# Substitutions in a nanobody against a DUF1801 protein

The target is a DUF1801 domain-containing protein from Micrococcaceae.

Target sequence: MATIADIRVIAAALPQLEEGIGGYGSGAKWSVPRGMVIWRRPLGKADTKRLVDQGQPVPRGEIYAVRTASEIAKKELIDAFGELFFDIQHLTGTDIVLFHLEHIKIDQLREVIIEGWLARVSSTTANAWRETLPGQ

Starting nanobody, numbered sequentially: EVQLVESGGGLVQAGGSLRLSCAASGSISGFSRARWYRQAPGKQRELVASILILGLTIYVDSVKGRFTISRDNAENTLYLQMNSLKPEDTAVYYCWDLPDPRNGIYYWGQGTQVTVSS

Predicted complex (target, then binder):
Amino acid sequence: MATIADIRVIAAALPQLEEGIGGYGSGAKWSVPRGMVIWRRPLGKADTKRLVDQGQPVPRGEIYAVRTASEIAKKELIDAFGELFFDIQHLTGTDIVLFHLEHIKIDQLREVIIEGWLARVSSTTANAWRETLPGQ
Amino acid sequence: EVQLVESGGGLVQAGGSLRLSCAASGSISGFSRARWYRQAPGKQRELVASILILGLTIYVDSVKGRFTISRDNAENTLYLQMNSLKPEDTAVYYCWDLPDPRNGIYYWGQGTQVTVSS
Repeated sequence: MATIADIRVIAAALPQLEEGIGGYGSGAKWSVPRGMVIWRRPLGKADTKRLVDQGQPVPRGEIYAVRTASEIAKKELIDAFGELFFDIQHLTGTDIVLFHLEHIKIDQLREVIIEGWLARVSSTTANAWRETLPGQ
Repeated sequence: EVQLVESGGGLVQAGGSLRLSCAASGSISGFSRARWYRQAPGKQRELVASILILGLTIYVDSVKGRFTISRDNAENTLYLQMNSLKPEDTAVYYCWDLPDPRNGIYYWGQGTQVTVSS
């Protein structure tokens, strides 16, 4: 189980990833210059209505969005961990996947944040960061 | 380009072990975010194990404690050690690699058959 404090610890280790307040009702976000990497993203009124109209359950809890490496990486993540990661119609075709913060394990959270961050920073930044990793 | 070639599959009795290998080749290679999948006859392909950028490993519940994913970047090889094999593990096993997440280009291996008899 993860909390917002875990996001802060992970983000502190990643260059250029800065905490701010996002556009969906002033929830937390973490961004690099090229855009947001992870942010609080509750379902909007239209999102909820579509789920109800389709007879699907409405997710509850603290919903966060994270950028994946690509639409393909998003689809594979949902296929692999479908109880944890999910999509909604508004985000179909994007590299953005949703999850419940309280359901993700800290190790999984770290990996998805790092992957989203790697996809949104320059190769120079990514390579410099890799060289700071212990003994690989 | 990257080419992935699996080996090490075969026929084994329940309770036995197999080690699958996936050799990567090409001008840019290595296992950054890499996975093993399997597909049993008549079923959809499913994730078995994942190794992530920092070396964290993730397993589906049905294989936890029995299977181990690992990589050897010096040998450019991904491994799946399979212990305590069950007939339910019978499938074609595929390796998968996404060496550069920014471009979204990923690679599949050709698959190697694992058959576990009772």

All structures and binding outcomes here are computed, and none has been checked by experiment.

## Trial 1: S29F + L54M

Q: The starting nanobody has no reliable pose, so its Ser29 (CDR1) and Leu54 (CDR2) have no known partners. Verdict on S29F + L54M?

A: Predicted beneficial, so this becomes the parent, the best design so far. Phe29 meets target Arg130. Met54 lies against target Glu111, Ile114, Trp129 and Leu133, and its backbone hydrogen-bonds to Glu111. Added nonpolar contact may help, though neither substitution is tested alone.

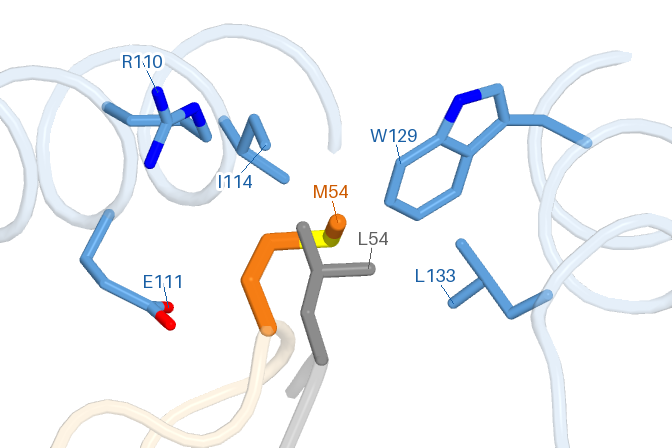
L54M, old side chain gray and new orange, with target Glu111, Ile114, Trp129 and Leu133 in blue. In every panel, a dashed line is a polar contact in that particular model; the text counts only contacts that most of the models share.

## Trial 2: R102A

Q: Binder Arg102 (CDR3) touches target Ala119 and hydrogen-bonds to Ser123. Could R102A give a tighter hold?

A: Yes, a much tighter predicted hold, and this becomes the parent. Ala102 keeps only the Ala119 contact, while binder Leu47 and Ile58 gain target Glu76. Shedding a long, charged side chain probably lets the binder settle better.

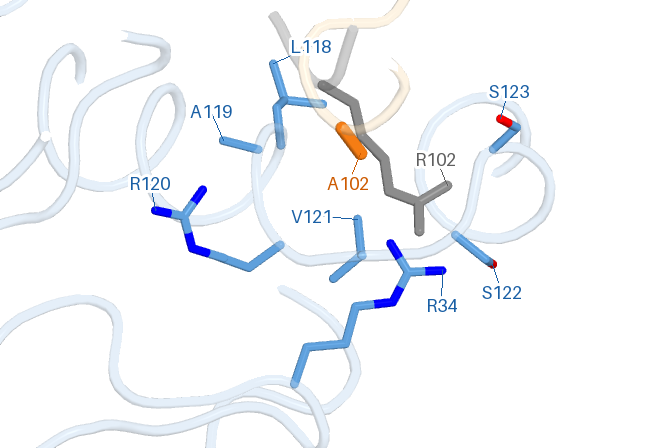
R102A near target Leu118, Ala119 and Ser123.

## Trial 3: A102N

Q: Binder Ala102 touches target Ala119. Does A102N push affinity up or down?

A: Sharply down, in the prediction, so Ala102 stays. Asn102 hydrogen-bonds to target Ser123 and the backbone of Leu118 and Val121, but binder Ile53 loses target Trp129, and Pro99 loses its backbone bond to target Arg130. This position seems to prefer something small and nonpolar.

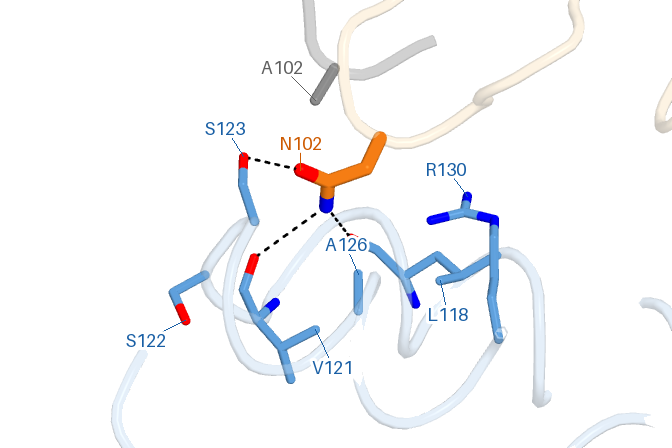
A102N near target Leu118, Val121 and Ser123, with the old binder laid onto the new pose.

## Trial 4: L52N

Q: Binder Leu52 (CDR2) rests against target Glu111. Will the target be bound less tightly after L52N?

A: Yes, far less tightly by prediction, and the parent stands. No dependable pose remains. Leucine probably covers the glutamate's nonpolar stem in a way the shorter, polar asparagine cannot.

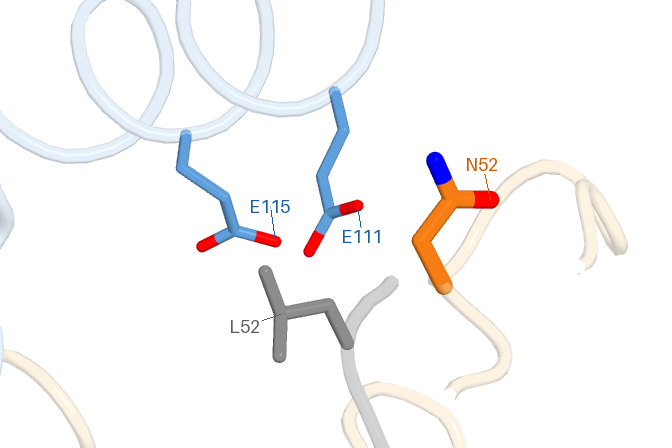
L52N beside target Glu111 and Glu115.

## Trial 5: I53M + N103Y

Q: Binder Ile53 (CDR2) touches target Ile114, Leu118 and Trp129, with a backbone bond to Glu111. Binder Asn103 (CDR3) hydrogen-bonds to target Ser123. Verdict on I53M + N103Y?

A: Predicted strongly detrimental, and both are dropped. The pose becomes uncertain, leaving no contacts to show which substitution is responsible.

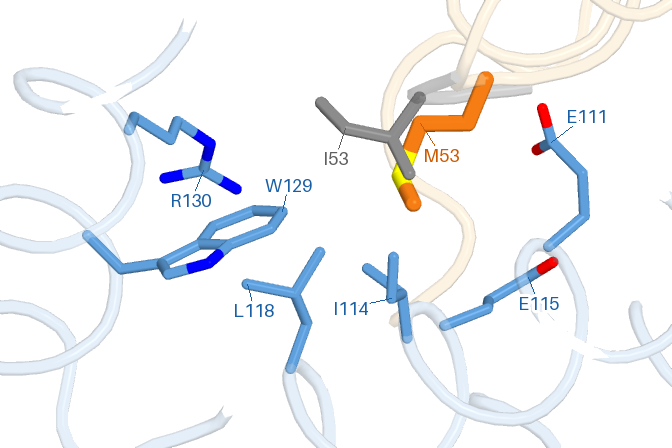
I53M near target Ile114, Leu118 and Trp129.

## Trial 6: D100M

Q: Binder Asp100 (CDR3) hydrogen-bonds to target Ser123. Could D100M tighten the hold?

A: No, the modelled hold is much looser, so Asp100 stays. Met100 reaches target Ala69, Glu115, Leu118 and Ala119, but the Ser123 bond goes, as does binder Pro99's bond to target Arg130. The longer side chain may unsettle the loop.

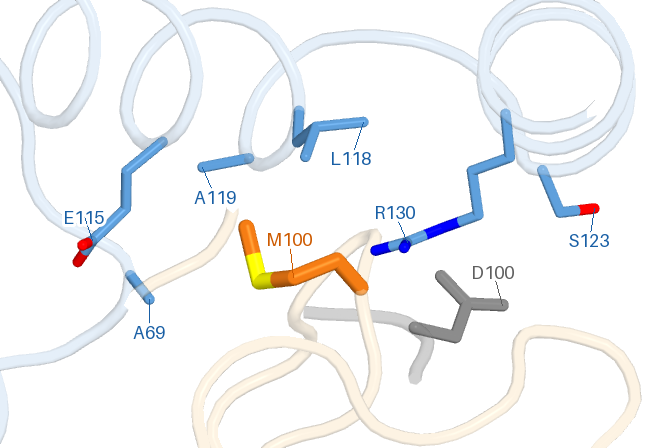
D100M among target Ala69, Glu115, Leu118, Ala119 and Ser123.

## Trial 7: R35P

Q: Binder Arg35 (CDR1) forms a salt bridge with target Glu76. Which way does R35P move affinity?

A: Steeply down, as computed, and Arg35 is kept. Pro35 only grazes Glu76, and binder Phe29 loses its contacts. The missing charge pair is a likely cause, and proline may also distort the backbone.

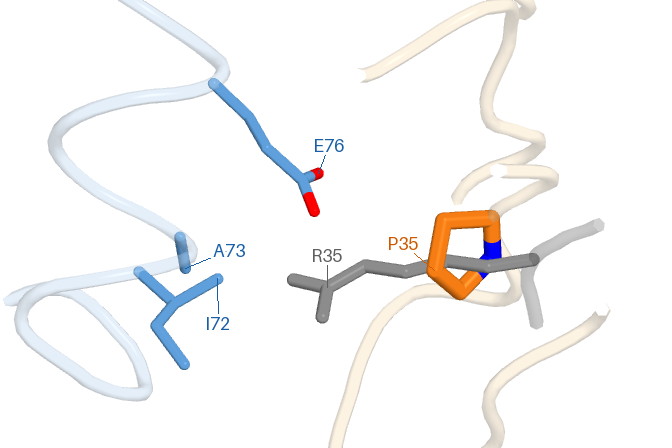
R35P near target Ile72, Ala73 and Glu76.

## Trial 8: I58L

Q: Binder Ile58 (CDR2) lies against target Glu76, Ala80 and Phe81. Will binding be looser after I58L?

A: Yes, it is predicted to be looser, so Ile58 stays. Leu58 touches the same residues, so the contacts do not explain the loss. Isoleucine's branching may suit the local backbone better.

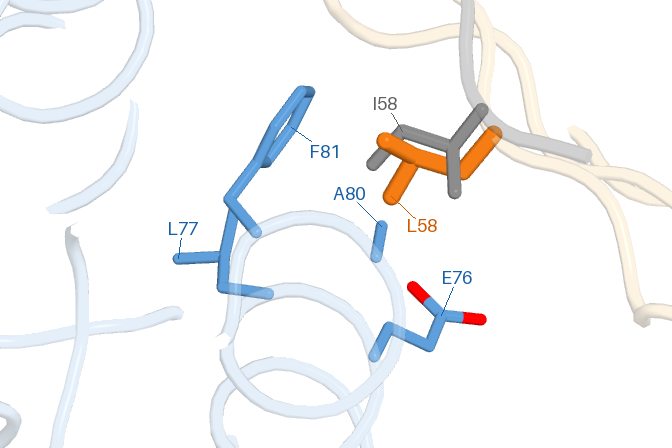
I58L beside target Glu76, Ala80 and Phe81.

## Trial 9: F31Y + L52I + L56F

Q: Binder Phe31 (CDR1) has no stable partner. Binder Leu52 and Leu56 (CDR2) touch target Glu111, and Leu56 adds a backbone bond to it and contact with Gln108. Verdict on F31Y + L52I + L56F?

A: Highly detrimental in the model, and the parent is unchanged. The binder cannot be placed reliably. Reshaping the leucines around Glu111 may spoil the fit, but the effects cannot be separated.

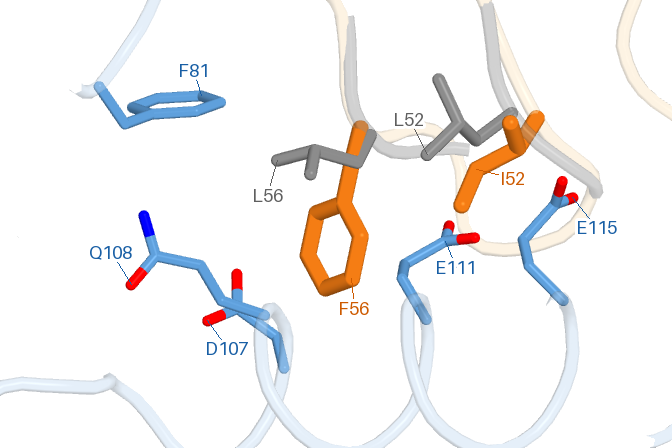
L56F and L52I near target Gln108 and Glu111, with the variant laid onto the parent's pose.

## Trial 10: F29S + G30S + R33Y

Q: In CDR1, Phe29 touches target Asn127, Arg130 and Glu131, Gly30 has no lasting contact, and Arg33 forms salt bridges with target Glu76 and Glu115. Could F29S + G30S + R33Y strengthen the hold?

A: No, the expected hold is far weaker, and none is kept. No trustworthy pose emerges. Losing Arg33's charge is a plausible cause, though the other substitutions may contribute.

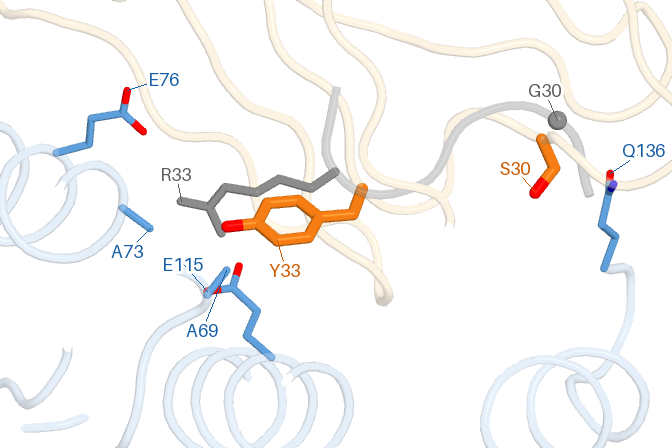
R33Y and G30S, with target Ala73, Glu76 and Glu115.

## Trial 11: S50L + L52G

Q: Binder Ser50 (CDR2) hydrogen-bonds to target Glu76, and Leu52 touches target Glu111. Does S50L + L52G raise or lower affinity?

A: It lowers predicted affinity greatly, so the parent stands. Leu50 finds no steady partner and Gly52 hardly reaches Glu111. Either the lost hydroxyl or the lost bulk could account for it.

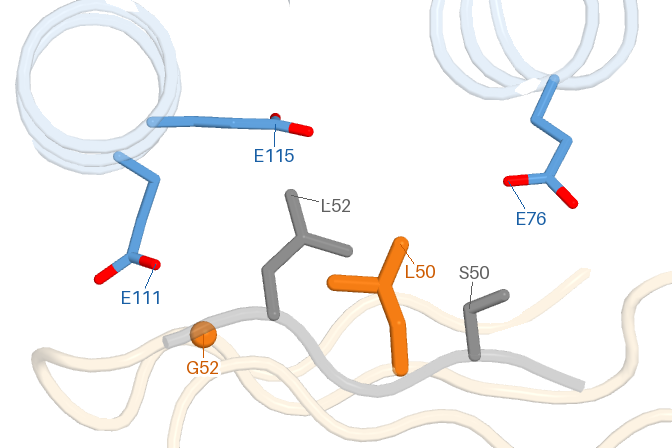
L52G and S50L, with target Glu76, Glu111 and Glu115.

## Trial 12: S50M + I58D

Q: Binder Ser50 bonds to target Glu76, while Ile58 touches target Glu76, Ala80 and Phe81. Will the target be held less tightly after S50M + I58D?

A: Yes, much less tightly in the model, and both are discarded. The pose shifts, with Met50 taking over Ala80 and Phe81 and Asp58 just brushing Phe81. The Glu76 bond is lost, and aspartate probably suits this nonpolar patch beside a glutamate poorly.

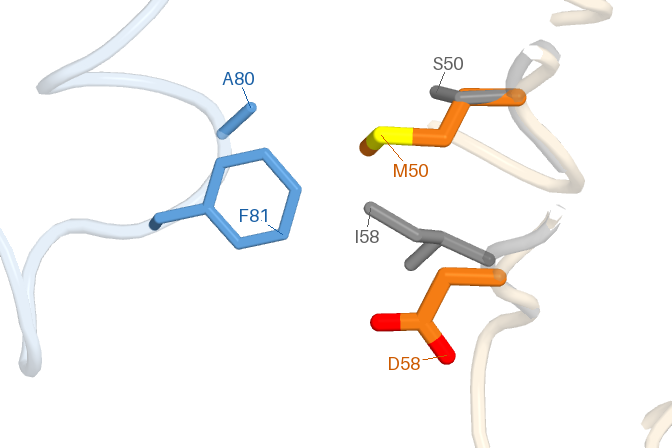
I58D and S50M near target Ala80 and Phe81, with the old binder laid onto the new pose.

## Trial 13: I53T + G55R

Q: Binder Ile53 and Gly55 (CDR2) both make backbone bonds to target Glu111, and Ile53 touches target Ile114, Leu118 and Trp129. Verdict on I53T + G55R?

A: Predicted very detrimental, leaving the parent in place. No convincing pose is found. Threonine offers less nonpolar surface, and arginine may strain a turn that needs glycine. Either could matter.

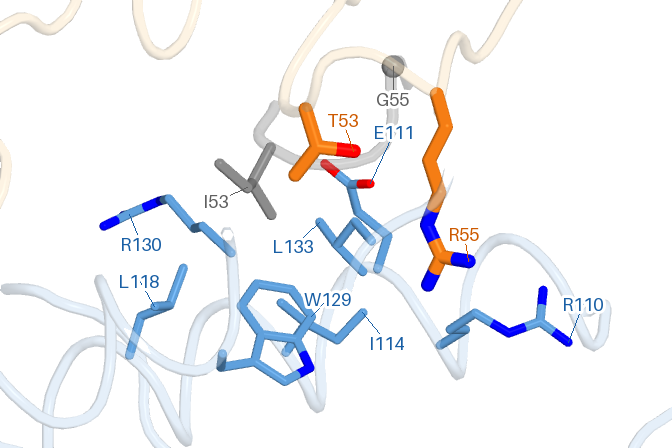
I53T and G55R near target Glu111, Ile114 and Trp129.

## Trial 14: F31N + I53L + M54L

Q: Binder Phe31 has no steady contact. Binder Ile53 and Met54 both touch target Ile114 and Trp129 and bond to Glu111 through their backbones. Could F31N + I53L + M54L tighten the hold?

A: Yes, the predicted hold is tighter, making this the parent. Asn31 gains a backbone bond to target Arg130 as binder Phe29 loses its contacts. Leu53 keeps Trp129, Leu54 touches target Arg110, Glu111 and Ile114, and both retain their Glu111 bonds. This trial alone cannot divide the credit.

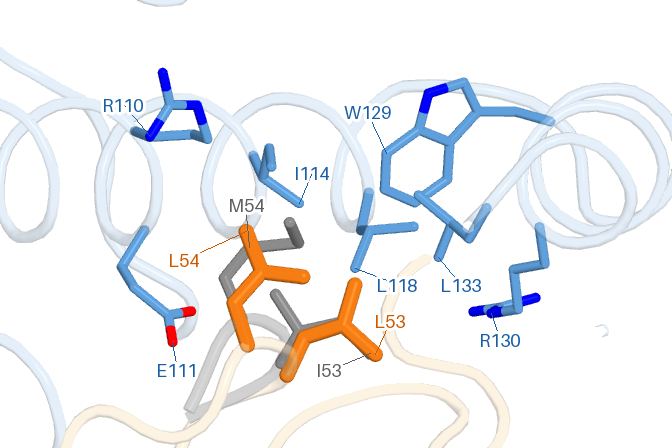
M54L and I53L with target Arg110, Glu111, Ile114 and Trp129.

## Trial 15: L53P

Q: Binder Leu53 touches target Trp129 and makes a backbone bond to Glu111. Does L53P push affinity up or down?

A: Neither direction, the prediction suggests, so Leu53 stays. Pro53, lacking a backbone NH, loses the Glu111 bond and sits against target Glu115 and Leu118. Binder Asp100 and Asn103 lose their bonds to target Ser123, but new contacts, including binder Leu56 with target Phe81, may compensate.

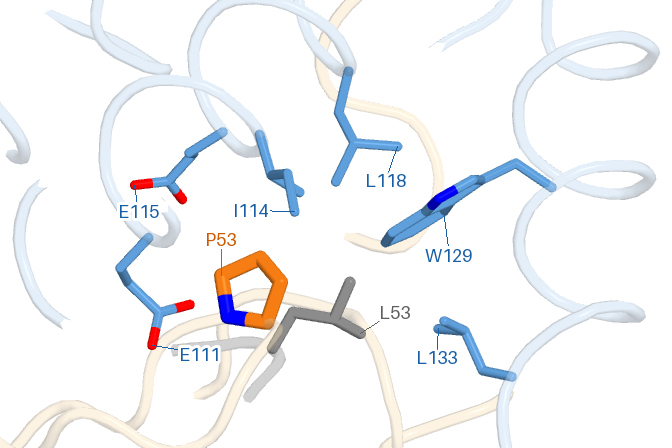
L53P near target Glu111, Glu115, Leu118 and Trp129.

## Trial 16: L53I

Q: Binder Leu53 again starts against target Trp129, bonded to Glu111. Will binding be looser after L53I?

A: Yes, it is computed to be looser, and Leu53 is kept. Ile53 retains the bond and trades Trp129 for target Ile114, Glu115 and Leu118. The contacts give no clear reason, since proline also gives up Trp129. This reversal does suggest that I53L contributes to the gain in trial 14.

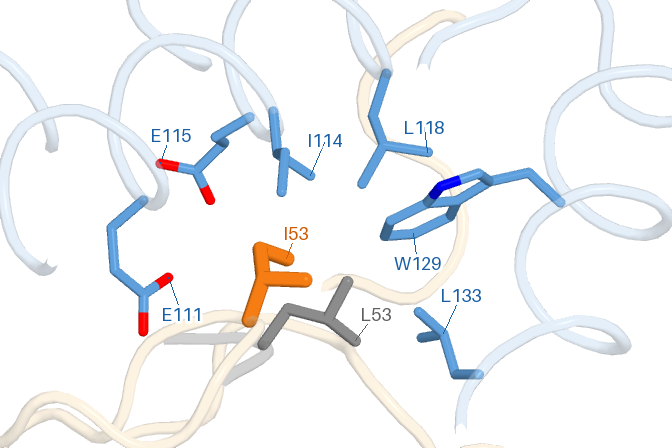
L53I near target Ile114, Glu115, Leu118 and Trp129.

## The final design

The best design comes from trial 14. It carries S29F + F31N + I53L + R102A, with position 54 back at leucine, and its predicted interface is confident and far better than the starting design's.

Final sequence: EVQLVESGGGLVQAGGSLRLSCAASGSIFGNSRARWYRQAPGKQRELVASILLLGLTIYVDSVKGRFTISRDNAENTLYLQMNSLKPEDTAVYYCWDLPDPANGIYYWGQGTQVTVSS

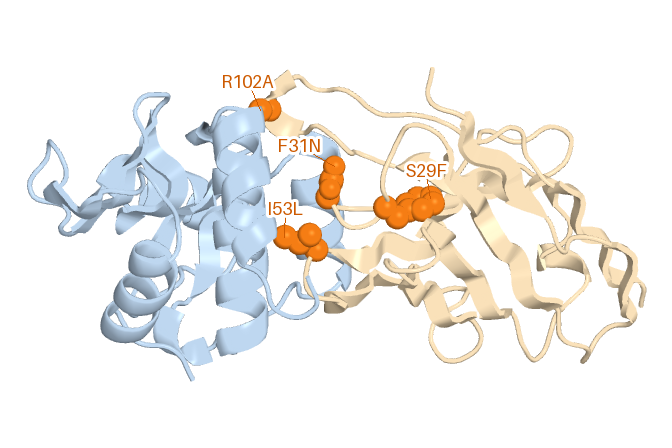
The final complex, target pale blue and binder pale orange, with side chains that differ from the start as orange spheres.

## What this target wants

The predictions favor positive and polar partners for the target's glutamates: binder Arg33 for Glu76 and Glu115, and Arg35 and Ser50 for Glu76. They favor a leucine-rich CDR2, with Leu52, Leu53, Leu54, Gly55 and Leu56 surrounding target Glu111, largely through backbone hydrogen bonds, and reaching Ile114 and Trp129. Binder Ile58 suits target Phe81, and Asn31 meets target Arg130.

In CDR3, they favor polar Asp100 and Asn103 toward target Ser123, Pro101 against target Leu118 and Ala119, and a small alanine at 102.

They disfavor arginine or asparagine at binder position 102, asparagine at 52, methionine at 100 and proline at 35. Even swapping leucine and isoleucine at 53 or 58 costs predicted affinity, and extra contacts alone are no sign of a better design.